User: The target is the YHS domain protein: MNTFKSLLSGVALSVALATSAMAAGVELNASSTGLAMQGYDPVAYFTDGAPAKGSYKITTVFNDATYRFASEEHKAQFEANPEAYLPAYGGYCAFGTAMGFKFDGDPEYWKIVDNKLYLNLSKDIQTRWEGNIPGFVQDANGHWENIADVEPAALQQ
The starting minibinder is: QLSEKEQQKKILAELMKELDEIEDSPEALEEFKKKLKELPVEMPEYRQWIRFVIAIVKFVLKQLKKQ

The predicted pose of the binder on its target:
Amino acid sequence: MNTFKSLLSGVALSVALATSAMAAGVELNASSTGLAMQGYDPVAYFTDGAPAKGSYKITTVFNDATYRFASEEHKAQFEANPEAYLPAYGGYCAFGTAMGFKFDGDPEYWKIVDNKLYLNLSKDIQTRWEGNIPGFVQDANGHWENIADVEPAALQQ
Amino acid sequence: QLSEKEQQKKILAELMKELDEIEDSPEALEEFKKKLKELPVEMPEYRQWIRFVIAIVKFVLKQLKKQ
Repeated sequence: MNTFKSLLSGVALSVALATSAMAAGVELNASSTGLAMQGYDPVAYFTDGAPAKGSYKITTVFNDATYRFASEEHKAQFEANPEAYLPAYGGYCAFGTAMGFKFDGDPEYWKIVDNKLYLNLSKDIQTRWEGNIPGFVQDANGHWENIADVEPAALQQ
Repeated sequence: QLSEKEQQKKILAELMKELDEIEDSPEALEEFKKKLKELPVEMPEYRQWIRFVIAIVKFVLKQLKKQ
């Protein structure tokens, strides 16, 4: 019983610690301090049709990442339904994800498709992605199953 | 002075410009991919973007083979 109990405890603890320790900055694109989306407001894209920088005074924590908002109203909307406003692929570049990489999505290079926010890393990449959105989304969804819990640096090797 | 993020975007933009100038043929794309793999290892700031552009070239090659 001691050997079996010890093995199960060690495996369960290791798995839990690994997934918990890697959530922010792995599945979610966040800075070393846990700031998501470079402090841009995830709700503003849907309500205002434009990127907006959030206030450092108007924040919430979701899945260990800090989100900033341009207004208390946007904060309340996010807290009521975070999944409605979160960017695809944790906020990583949508085109990059289609190629099997995790690069920062730039909050200035965005598009909403079928009620989902997508970010890309630059204007040139956004333009290329827009050339075949359905195909790149399909490829990115396929890759995401396998890379969601993989550190960005491990994919760049 | 450019931020590290903007310097990285400049490197990618440089590589993407070279890719955009390559003829959309299997031979030209395979040659471009080979040249990318032969770039000096002493340029580590290019490594992640070289791998990324190689992946893009592989994707384009795959699309051309579906013709």

Expert: All the structures and binding effects discussed here come from computation rather than experiment.

User: What does A55M do to the binder?

Expert: A55, in helix 3, rests against the target's F101. The design scores below the starting sequence, which remains the baseline. Methionine still touches F101 but finds no new partner, so its extra length and flexibility probably bring a cost without a return.

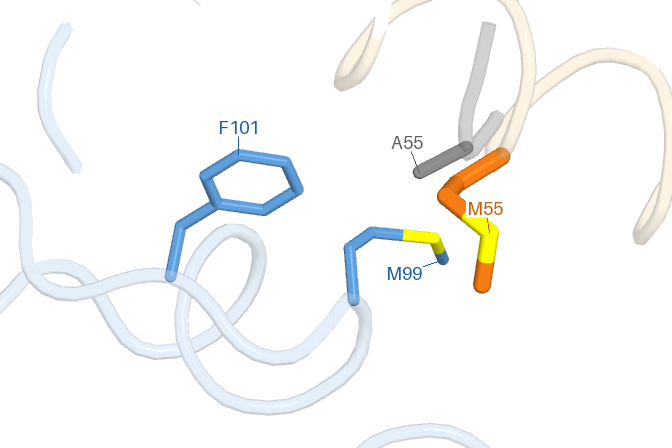
A55M beside target M99 and F101, with the old side chain gray, the new one orange and target residues blue. Here and below, any dashes link polar atoms that lie close in one sampled model; the text counts only contacts that most of the models share.

User: What about K35E, in helix 2?

Expert: K35 has no lasting contact with the target. This design scores far below the baseline, and no reliable binding arrangement emerges. The contacts don't explain why, though the charge reversal might affect the binder's fold or overall electrostatics.

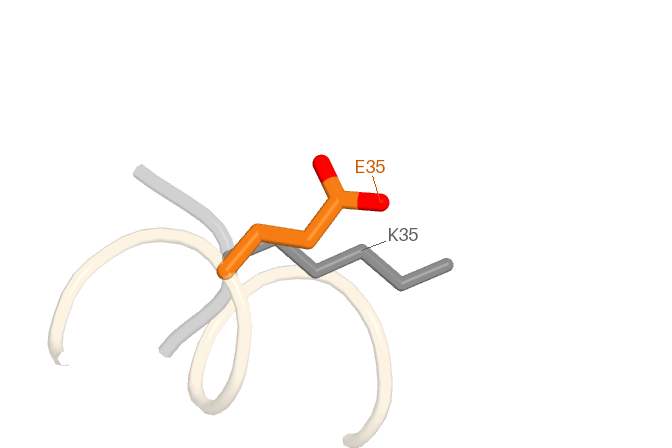
K35E overlaid on the baseline pose, with no target residue near enough to draw.

User: And K5D?

Expert: K5, in helix 1, hydrogen-bonds to the target's Q38. With aspartate, the design scores far below the baseline and cannot be placed with confidence. The short, negative side chain may fail to reach Q38 and be repelled by nearby target D106.

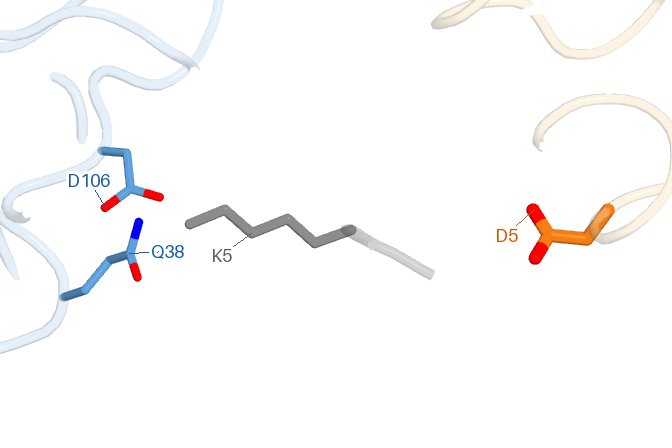
K5D overlaid on the baseline pose, near target Q38 and D106.

User: How does F52Y fare?

Expert: F52 extends from helix 3 into a pocket formed by the target's F95, G96, M99, F101, F103 and I125. The design scores far below the baseline, with no dependable pose. Tyrosine adds only a hydroxyl, which suggests the pocket is too tight or too nonpolar to accept it.

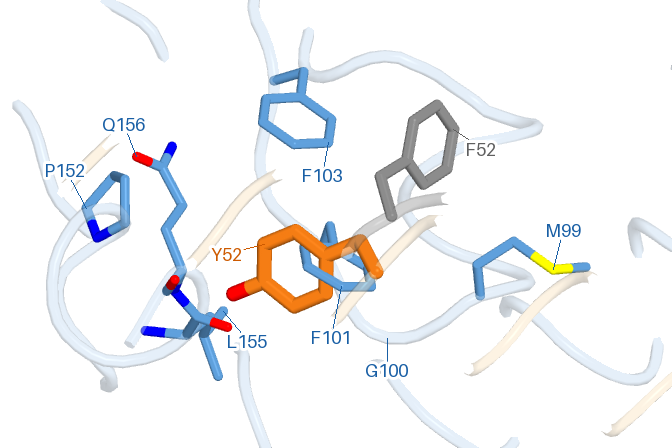
F52Y overlaid on the baseline pose, with target residues including M99, F101, F103 and L155.

User: What happens with F52G?

Expert: This removes the ring from that same pocket. It scores far below the baseline, and the binder's placement becomes uncertain. Glycine likely leaves a cavity and may also loosen helix 3.

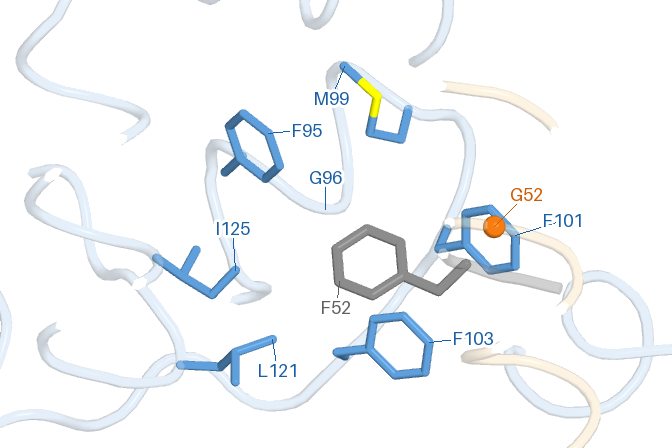
F52G overlaid on the baseline pose, with target residues including F95, M99, F101 and F103.

User: What does L12W do?

Expert: L12, in helix 1, lies against the target's L121 and I125. Tryptophan scores far below the baseline and yields no trustworthy complex. It is hydrophobic too, but probably too bulky for the space leucine occupies.

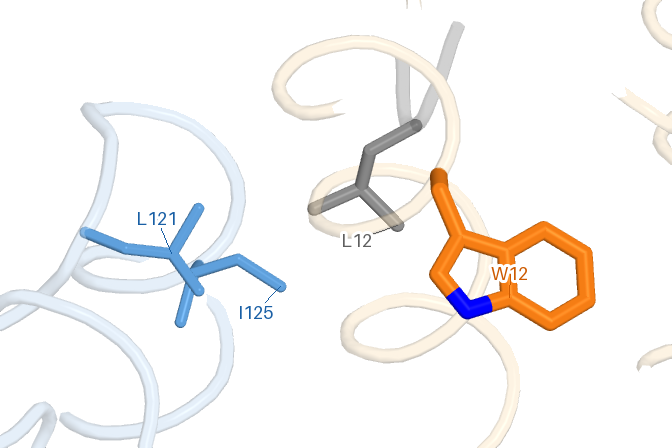
L12W overlaid on the baseline pose, beside target L121 and I125.

User: And I56F?

Expert: I56, in helix 3, touches the target's F95 and M99. The design scores below the baseline. Phenylalanine keeps both partners, and the backbone of binder M16 gains a hydrogen bond to target R128. Even so, a flat ring may fit here less well than compact, branched isoleucine.

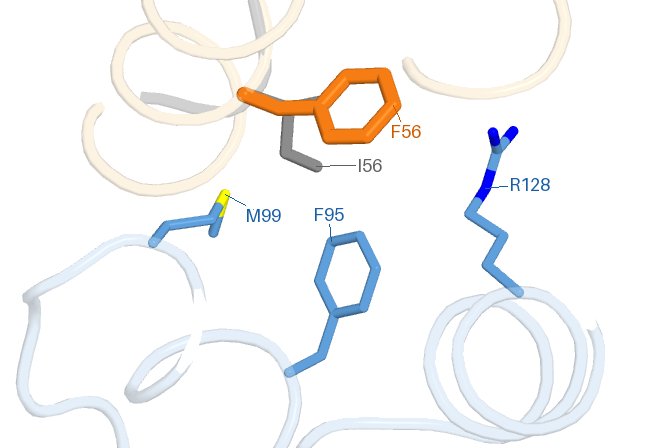
I56F near target F95, M99 and R128, with the old binder overlaid on the new pose.

User: How about F52N?

Expert: Asparagine replaces the ring nestled among target F95, M99, F101 and their neighbors. The design scores far below the baseline, without a convincing pose. A small polar amide is presumably a poor filler for a greasy pocket.

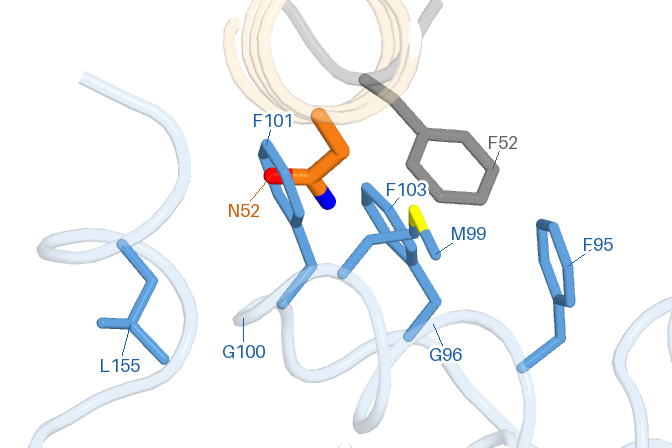
F52N overlaid on the baseline pose, with target residues including F95, M99, F101 and F103.

User: What comes of I56W?

Expert: Tryptophan takes isoleucine's place against target F95 and M99, and the result scores below the baseline. Those contacts persist, but the binder shifts. Its F52 gains target L121 and its A55 gains F103, while its L12, W49 and R51 lose target I125, F103 and Q157, respectively. As with phenylalanine, bulk seems to disturb the fit.

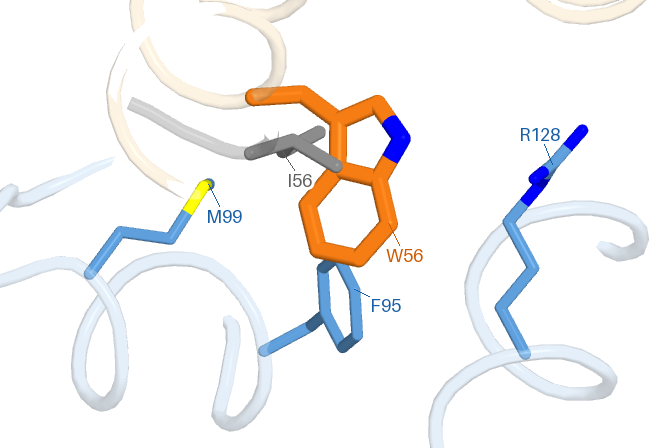
I56W beside target F95, M99 and R128.

User: And F52R?

Expert: This puts arginine where phenylalanine fills the target's hydrophobic pocket. It scores far below the baseline, leaving the pose unresolved. Burying a charge is likely costly, and together the mutations here suggest a need for both phenylalanine's shape and its nonpolar character.

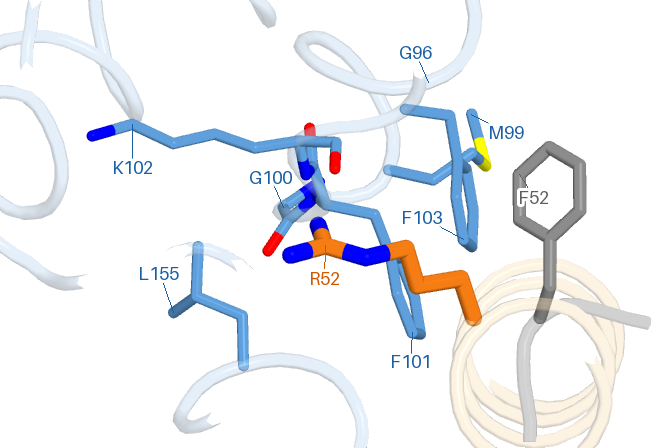
F52R overlaid on the baseline pose, with target residues including M99, F101, K102 and F103.

User: What does M16R do?

Expert: M16, in helix 1, leans on the target's R128. The design scores far below the baseline, and no reliable complex is predicted. Methionine can lie along R128 without a charge penalty, whereas another arginine would probably repel it.

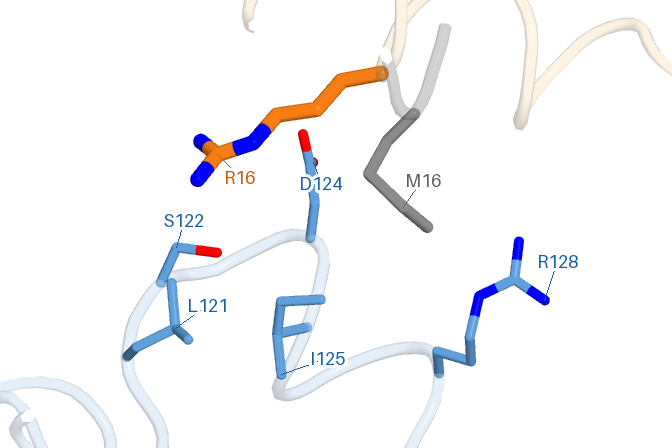
M16R overlaid on the baseline pose, with target residues including D124, I125 and R128.

User: How does K5Y compare?

Expert: Tyrosine replaces the lysine that hydrogen-bonds to target Q38, and the design scores far below the baseline. Y5 finds no steady partner and the binder moves. Its K9 loses the salt bridge to target D106, its L12 loses I125, and its W49 trades F103 for I125. Binder F52 and A55 pick up target L121 and F103, respectively. Taken with K5D, this suggests that lysine helps hold helix 1 near an acidic patch.

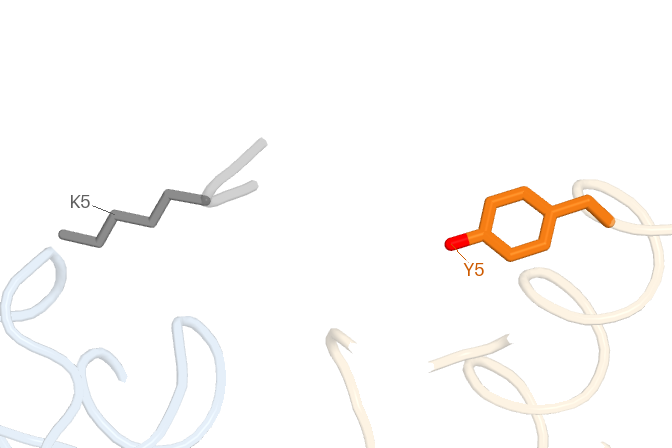
K5Y with the old binder overlaid on the new pose and no target residue near enough to draw.

User: What about K9M?

Expert: K9, in helix 1, forms a salt bridge with target D106 and a hydrogen bond to the backbone of target L121. Methionine scores far below the baseline, with the binder's position in doubt. It has similar reach but lacks the charged amino group, which probably anchors this part of the helix.

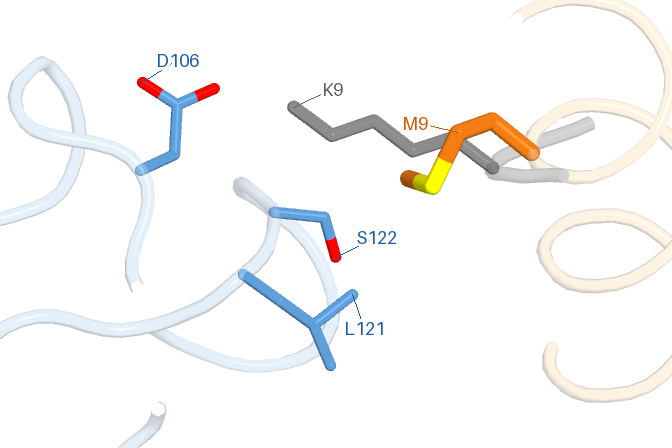
K9M overlaid on the baseline pose, near target D106, L121 and S122.

User: And F59H?

Expert: F59, in helix 3, sits against the target's M99 and F136. This design scores far above the baseline and becomes the new one. Histidine keeps both partners, while binder M16 gains target I125 and binder I56 gains target R128. A smaller, more polar ring may suit this edge of the hydrophobic patch and let the helices settle closer.

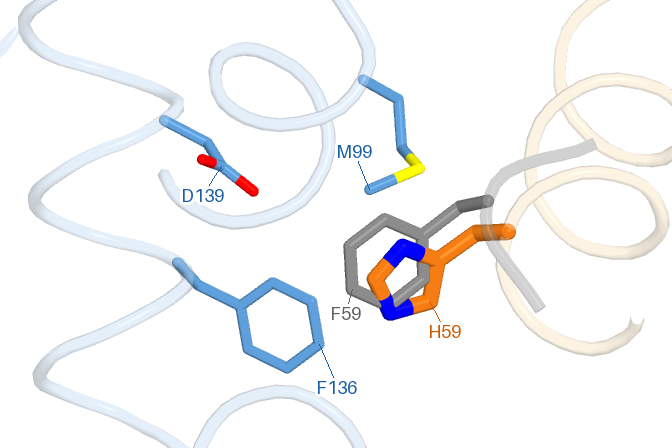
F59H beside target M99, F136 and D139.

User: With F59H in place, what does E23K do?

Expert: In this baseline, E23, in a binder loop, makes a salt bridge with target R128. The design scores above the baseline, so E23K is carried forward too. K23 has no regular partner, and the pose shifts. Binder Q48 gains target A153, while binder M16 and F52 lose I125 and binder I56 loses R128. These contacts don't clearly explain the gain, though added positive charge may suit a target that is acidic overall.

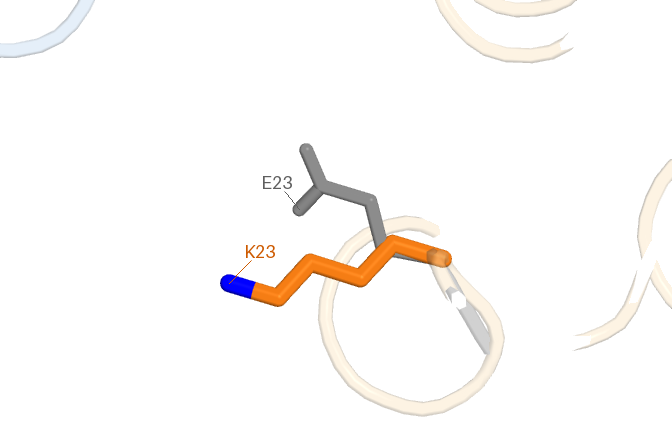
E23K with the old binder overlaid on the new pose and no target residue near enough to draw.

User: What happens when E21K is added to F59H+E23K?

Expert: E21, in helix 1, makes no persistent contact with the target. The design scores about level with the baseline, so the mutation is not kept. K21 has no steady partner either, which suggests that extra positive charge does not help everywhere.

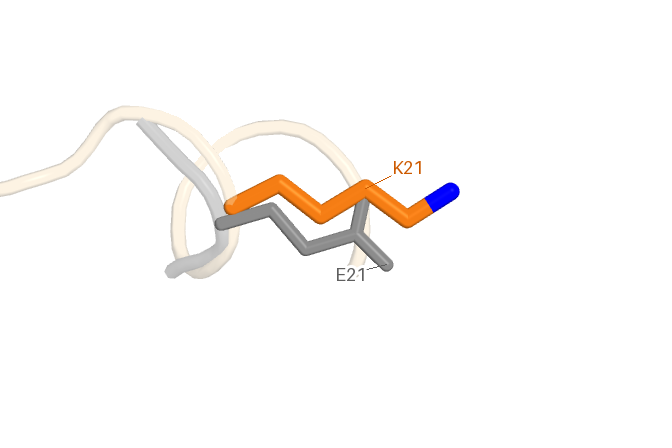
E21K, with no target residue near enough to draw.

User: Which design is best overall?

Expert: F59H+E23K, which scores far above the start and has a confidently predicted interface. Its sequence is: QLSEKEQQKKILAELMKELDEIKDSPEALEEFKKKLKELPVEMPEYRQWIRFVIAIVKHVLKQLKKQ

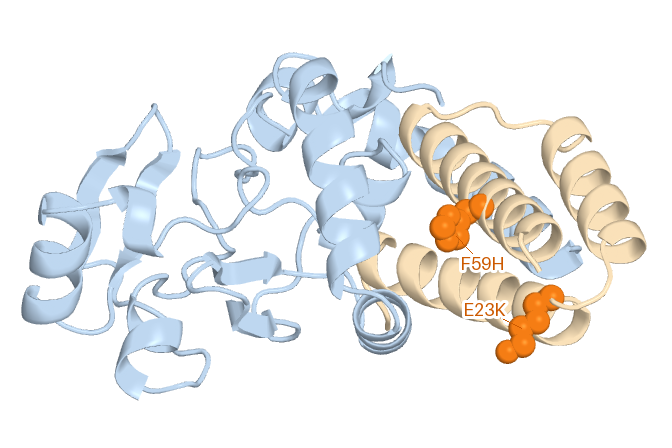
The final complex, with the target pale blue, the binder pale orange and the F59H+E23K side chains as orange spheres.

User: What does this target want from a binder?

Expert: The predictions favor a closely fitted hydrophobic center on helix 3. In the final model, binder F52 sits among target F95, G96, M99, F101, F103 and L121, with binder W49 covering F103 and L121. Nearby, small A55 and branched I56 are preferred to larger replacements, and histidine is preferred to phenylalanine at 59, against target M99 and F136. Binder Q48 and R51 reach the target's C-terminal stretch, though they, like W49, are untested by mutation.

On helix 1, the predictions favor lysines at 5 and 9, which end up paired with target D104 and D106. They also favor medium-sized nonpolar side chains at 12, against target L121 and I125, and at 16, against target R128, which also pairs with binder D20. In the loop, lysine is preferred to glutamate at 23.

For predicted binding, the changes to avoid are polar or tiny residues at 52, extra bulk at 12, 55 or 56, a positive charge at 16, loss of lysine at 5 or 9, and charge reversal at 35, even though that position has no steady contact with the target.